# Exploring a minibinder's interface with a KaiB domain

The target is a KaiB domain-containing protein from Hyphomicrobiales.

Target sequence: MMALSNNAEERGCDRHILELYVAGDNLSSRRAIDNLDEIVSRLASRPDDVVVVDVRRDPKAAFSRQIFATPSLVSIRAGRRILIVGDLSDRDAVVERLSL

Starting minibinder: NEILKKFIERFERAFKNILSKEDKEELKKIKKKLEESGDSGTEEIYLIFSEFVSYLAKKYKNDKDFFPFLQSQ

The two are predicted to dock like this:
């Protein structure tokens, strides 16, 4: 396959962003971050972007996404938004939700 | 400010019957503070409310409606 990608258009249309919202550096935040790392490693397709947002540092970003509980994971793919509240401890359930 | 106010009102209606007296009182304080602060205080009130809801999510983790409500927003 040539380095010129005839798949670029498909990947652009199927862009997948994960945003994890946490409130400061506490046990719940650390658990959520660790669990997210495990979850990402188990997804069939690697997300295009995975970011952690601290709502105490950037409340405008969190409010614009309408995040009213932390920790919370937002998955955005092709305009579809999935919100998962909590520290992502049931990793199998989260992987299943993100795979749908 | 209006988005936050509307969410707090929906939240209050949804969980009126399961919140403890102390939780309802805290929610009243947050609502009053939002009314008094106007637009300039919205970020501060949002952080207070978010921390409160995060606390409630732990307290009511076994309630069948709590997480679905939060996740539908």
């Amino acid at each position: 396959m040539m380095a010129l990608s005839n798949n670029a258009e498909e990947r652009g249309c199927d862009r997948h962003i994960l945003e994890l919202y946490v409130a400061g550096d506490n046990l719940s935040s650390r658990r959520a971050i660790d669990n997210l790392d495990e979850i990402v490693s188990r997804l069939a397709s690697r997300p295009d972007d995975v970011v952690v947002v601290d709502v105490r540092r950037d409340p405008k970003a969190a409010f614009s996404r309408q995040i009213f509980a932390t920790p919370s994971l937002v998955s955005i793919r092709a305009g579809r938004r999935i919100l998962i509240v909590g520290d992502l401890s049931d990793r199998d359930a989260v992987v299943e939700r993100l795979s749908l | 400010n209006e988005i936050l106010k509307k969410f707090i009102e929906r939240f209050e209606r949804a969980f009126k019957n399961i919140l403890s007296k102390e939780d309802k009182e805290e929610l009243k304080k947050i609502k009053k503070k939002l009314e008094e602060s106007g637009d300039s205080g919205t970020e501060e009130i949002y952080l207070i409310f978010s921390e409160f809801v995060s606390y409630l999510a732990k307290k009511y983790k076994n309630d069948k409606d709590f997480f679905p409500f939060l996740q539908s927003q």

Every structure and outcome here is a computed prediction, and none has been measured in the lab.

## Helix 3 and its neighbours

Is complex formation favoured or disfavoured by the binder mutations F7A/E43H/V53A/L70E? Strongly disfavoured, in the prediction. The alanines shorten side chains on helices 1 and 3 that cover target F68, while L70E puts a charge on helix 4 where leucine meets target V85. E43H changes the partner of target K60. No reliable complex emerges, plausibly because so much hydrophobic surface is gone, and the starting design remains the incumbent.

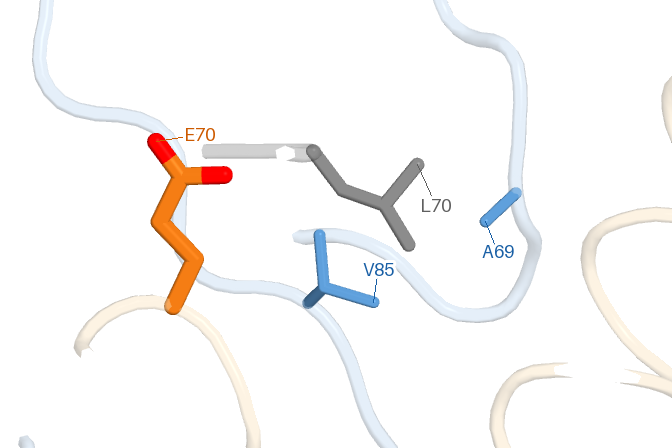
L70E near target A69 and V85, with the variant laid onto the earlier design's pose, the old side chain gray, the new one orange and target residues blue. These views use one predicted model apiece and draw its polar contacts as dashes; the text goes by what most predictions agree on, which may be fewer bonds.

True or false: S50V would cost the binder some binding. False; it is predicted to gain. The helix 3 serine only grazes the target loop from I67 to T70, whereas valine rests against target F68 and A69, which likely suit a nonpolar partner. Binder Y46 also gains a hydrogen bond to the backbone of target F63, though binder V53 loses touch with target A69. S50V is carried forward.

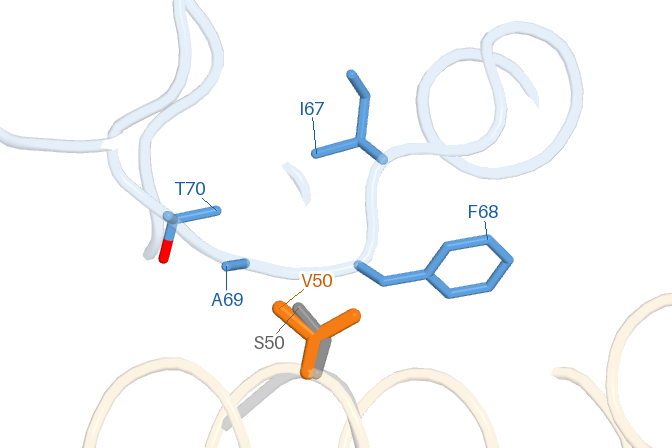
S50V beside target I67, F68, A69 and T70.

What should we expect from E43L/Q73N? Binding is likely comparable to the incumbent's. Leucine extends position 43's reach from target K60 to P59 and F63, and the terminal asparagine hydrogen-bonds with target Q66 and R81. A salt bridge also appears between binder E51 and target R56. The richer contacts don't explain the flat result, and the pair is set aside.

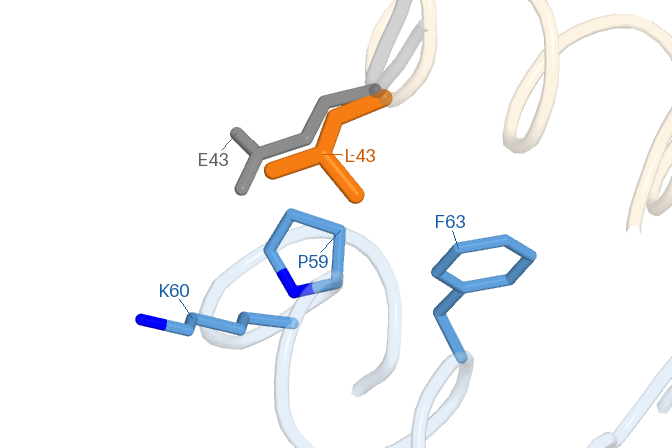
E43L with target P59, K60 and F63.

Is L47W a good idea or a bad one for binding? Bad: predicted affinity drops sharply. This helix 3 leucine sits against target V55 and P59. Tryptophan keeps V55 but trades P59 for target A23 and R56, and its bulk may unsettle the wider fit, since binder I3 loses target F63 and binder S54 loses a hydrogen bond to target T70. Leucine stays.

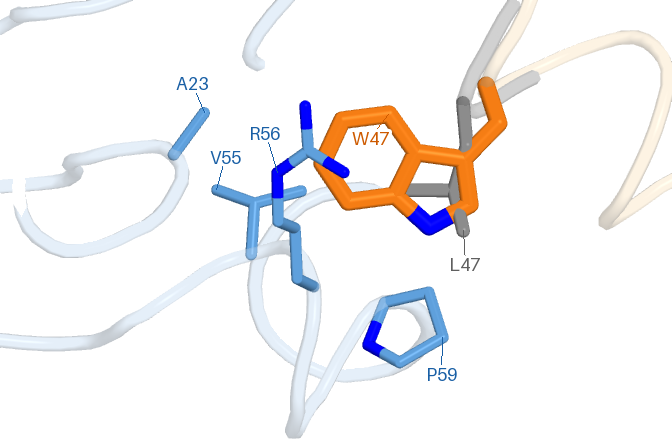
L47W among target A23, V55, R56 and P59.

## Around the target's F68

Does F7K/Y46T/V50F/F67Y favour or disfavour the complex? It heavily disfavours the modelled complex, leaving no trustworthy pose. Binder Y46 normally lies across target P59, A62, F63, I67 and F68 and hydrogen-bonds to the backbone there, a reach threonine lacks. A charge at position 7, crowding at 50 or a hydroxyl near target V85 could also contribute. None is kept.

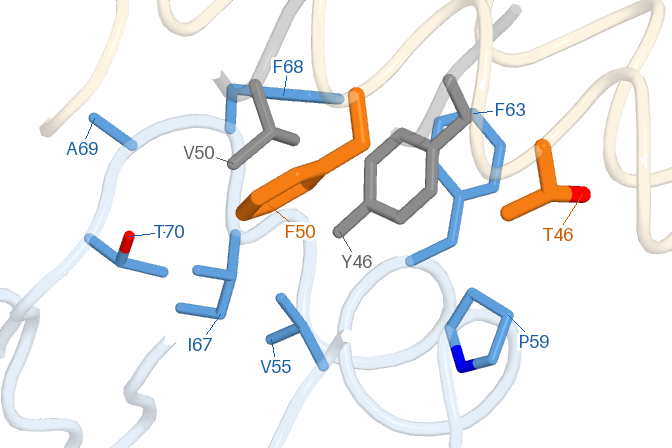
Y46T and V50F with target residues including P59, F63, I67 and F68.

True or false: F7L/F49T would weaken binding. True, the prediction shows a loss. Both phenylalanines touch target F68. Leucine preserves that contact from helix 1, but threonine hardly reaches from helix 3. Thinner cover around the target's ring is a reasonable explanation, though the two effects can't be separated. The incumbent stands.

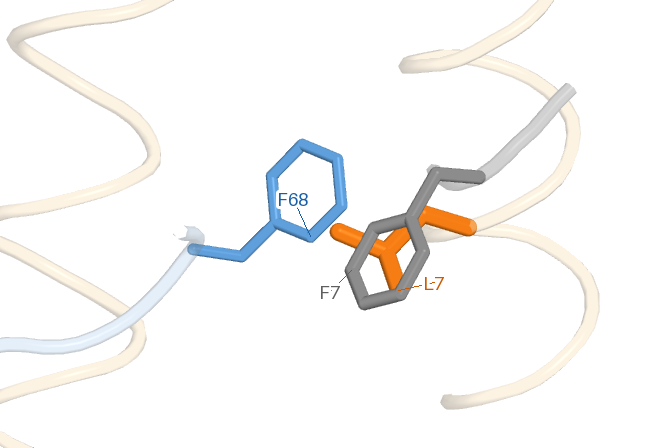
F7L next to target F68.

How should F7L/E43D/Y46K/V53T compare with the incumbent? Binding is likely to be severely impaired, so the set is dropped. There is no dependable structure to inspect, but lysine replaces the broad Y46 ring with a flexible, charged chain, and threonine brings polarity to where V53 meets target F68. The smaller side chains at 7 and 43 may add to the damage.

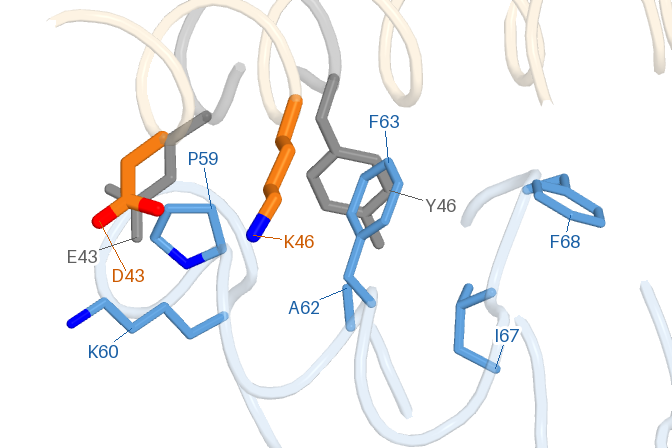
Y46K and E43D with target P59, K60, A62, F63, I67 and F68.

What about F7Y/Q71E, good idea or bad? Good: computed affinity rises. Tyrosine keeps an aromatic ring against target F68. On helix 4, glutamate retains glutamine's contacts with the target strand at L83, I84 and V85, including the hydrogen bond to V85's backbone, and adds a salt bridge with target R97. That charge pairing is an appealing explanation, but neither mutation is tested alone. Both join the incumbent.

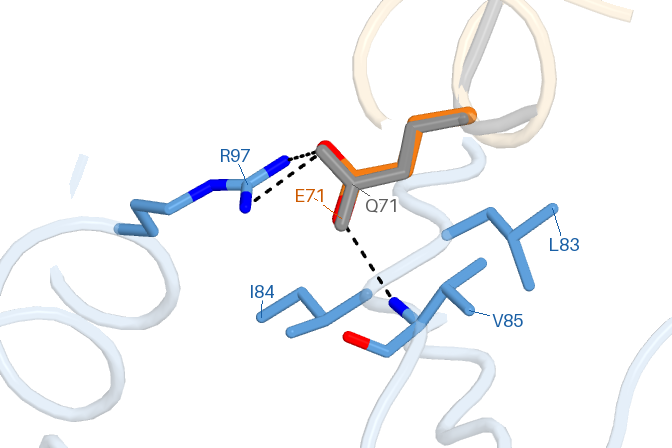
Q71E with target L83, I84, V85 and R97.

Is binding favoured or disfavoured by V53A alone? It is predicted to be strongly disfavoured. Valine presses against target F68, while alanine only skims F68 and A69, and binder V50 loses target A69 as well. Even a small gap beside this loop appears costly, so valine remains.

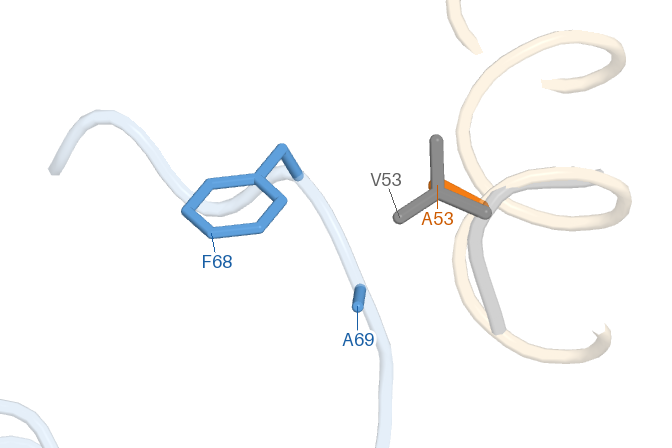
V53A facing target F68 and A69.

## Helix 4 and the chain ends

True or false: Q73N by itself would cost some binding. False; predicted binding is retained at about the same level. The terminal glutamine brushes target Q66 and R81. Asparagine hydrogen-bonds to Q66's backbone and, through its own backbone, to R81. Such bonds at a chain end may do little more than replace bonds to water. The mutation is not adopted here.

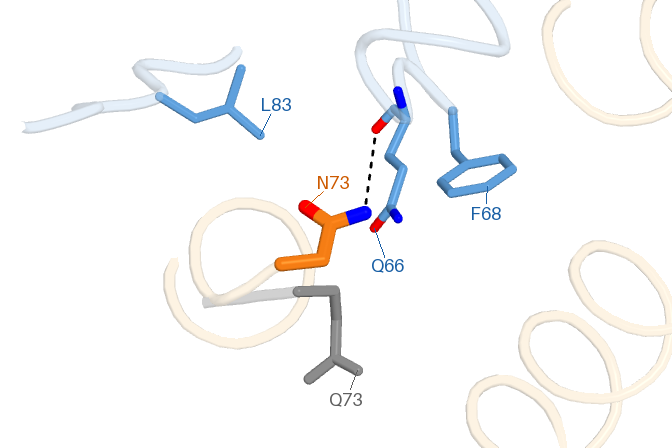
Q73N near target Q66, F68 and L83.

What is the expected outcome of A14R/F67M? Binding is likely on a par with the incumbent's. Position 14 on helix 1 makes no lasting target contact before or after. Methionine takes over phenylalanine's contact with target V85, suggesting that another sizeable hydrophobic side chain can serve there. The incumbent is unchanged.

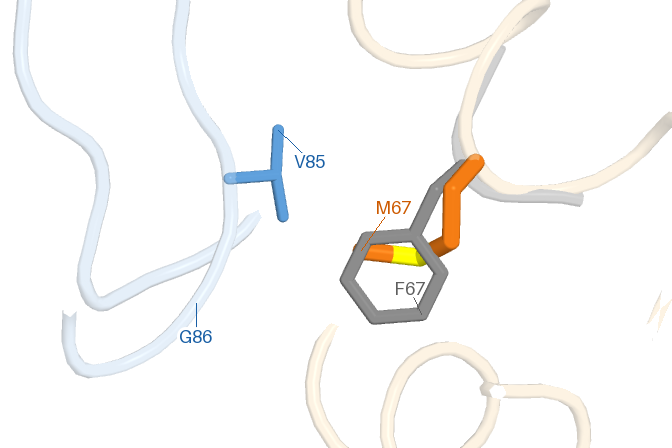
F67M beside target V85 and G86.

Is N1S/E43L/P68D/Q73N a good move or a bad one? A good one: predicted affinity improves, and all four are carried forward. Binder S1 lightly touches target F63, L43 adds F63 to that position's contacts with target P59 and K60, and N73 again bonds with target Q66 and R81. Binder D68, on helix 4, has no stable target contact. Since E43L/Q73N is neutral in an earlier background, the source of the gain is unclear.

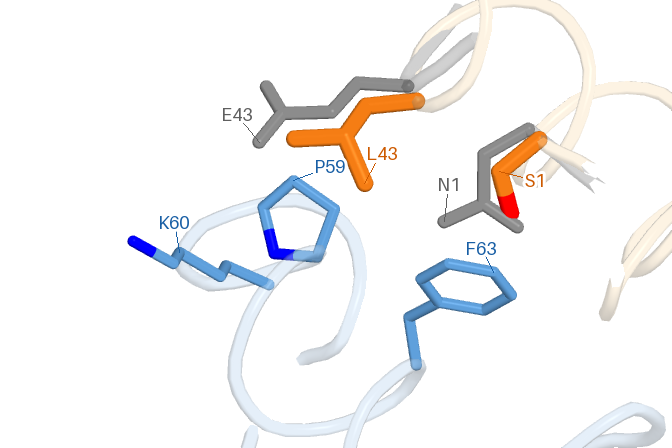
E43L and N1S with target P59, K60 and F63.

Does L70F favour or disfavour complex formation? It disfavours it, by the prediction. Leucine rests on target V85, but phenylalanine meets target F68 and A69 instead. Binder V53 shifts from target F68 to A69, while binder V50 and L43 lose target A69 and P59 respectively. The ring seems to intrude on a patch that helix 3 already covers, and it is not kept.

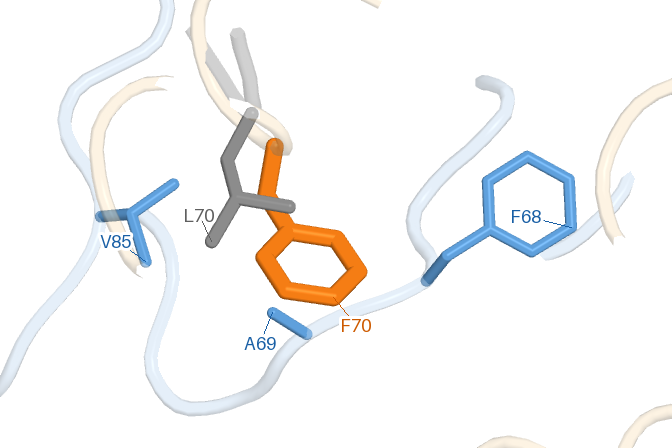
L70F with target F68, A69 and V85.

True or false: L4A/V53A/F67G/N73D would sacrifice binding. True, and the predicted loss is large. The alanines scarcely reach their target partners, F63 and F68 for position 4 and F68 for 53, while glycine gives up target V85. Binder D73 swaps asparagine's hydrogen bonds for a salt bridge with target R81, apparently too little to compensate. V53A is very costly even alone, so the others' share is uncertain. The set is discarded.

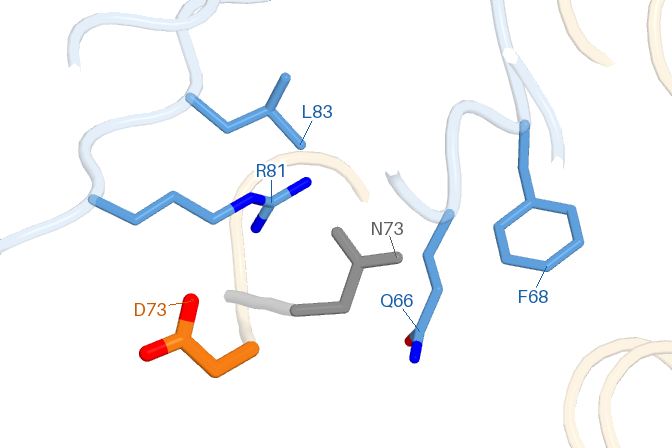
N73D near target Q66, F68, R81 and L83.

How is E71W/N73F expected to fare? Binding is likely far weaker than the incumbent's. Tryptophan still touches target I84, V85 and R97, but loses the R97 salt bridge and the hydrogen bond to V85's backbone. Phenylalanine reaches target F68 and gives up the bond to target Q66, while binder L4 and L43 lose target F68 and F63 respectively. Bulky rings seem a poor substitute for these polar contacts, and neither is kept.

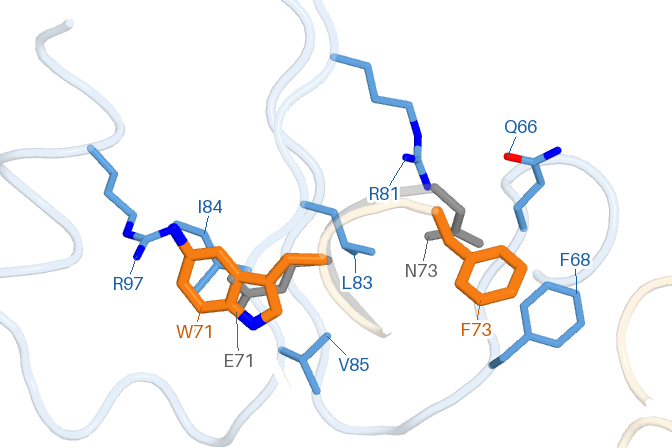
E71W and N73F with target residues including Q66, F68, V85 and R97.

## Helices 1 and 2

E2P/E25K: good idea or bad? Neither, really, as predicted binding holds steady. These positions, on helices 1 and 2, have no persistent contact with the target in either version, which probably explains why a proline and a charge reversal matter so little. The incumbent stays.

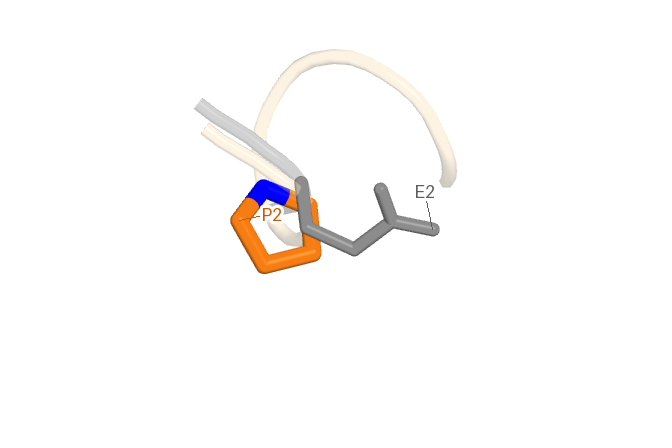
E2P, with no target residue close enough to be drawn.

## The whole interface

The best design carries N1S/F7Y/E43L/S50V/P68D/Q71E/Q73N. It is predicted to bind far better than the start, with a confidently modelled interface.

Final sequence: SEILKKYIERFERAFKNILSKEDKEELKKIKKKLEESGDSGTLEIYLIFVEFVSYLAKKYKNDKDFFDFLESN

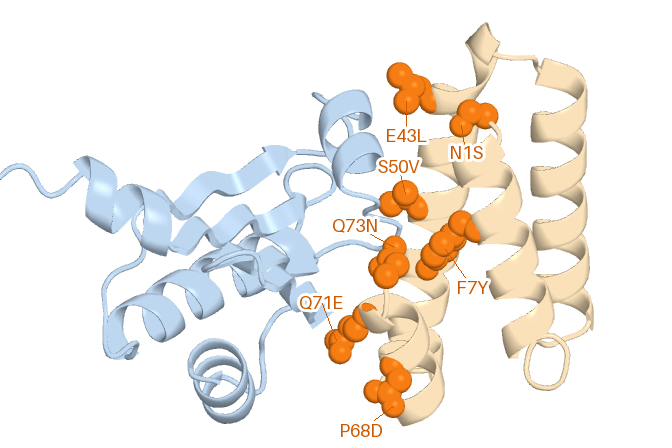
The final complex, with the target pale blue, the binder pale orange and side chains that differ from the start shown as orange spheres.

The predictions favour a close hydrophobic fit around target F68, supplied by binder L4, aromatic rings at 7 and 49, and valines at 50 and 53. Beside them, tyrosine at 46 combines broad packing with hydrogen bonds to the target backbone. Binder I3, L43 and L47 cover the patch formed by target V55, P59 and F63.

Along the target strand, they favour leucine at binder position 70 and phenylalanine or methionine at 67, both against target V85. Glutamate at 71 suits V85's backbone and the positive charge of target R97. Binder E51, S54 and N73 add further polar contacts, though N73 alone brings no clear benefit.

The changes to avoid are shrinking V53, putting large rings at 47 or 70, and, judging from combined mutations, stripping the hydrophobic cover from target F68 or replacing the binder's polar 71 and 73 with aromatics. In these predictions, a side chain needs the right size as well as the right chemistry.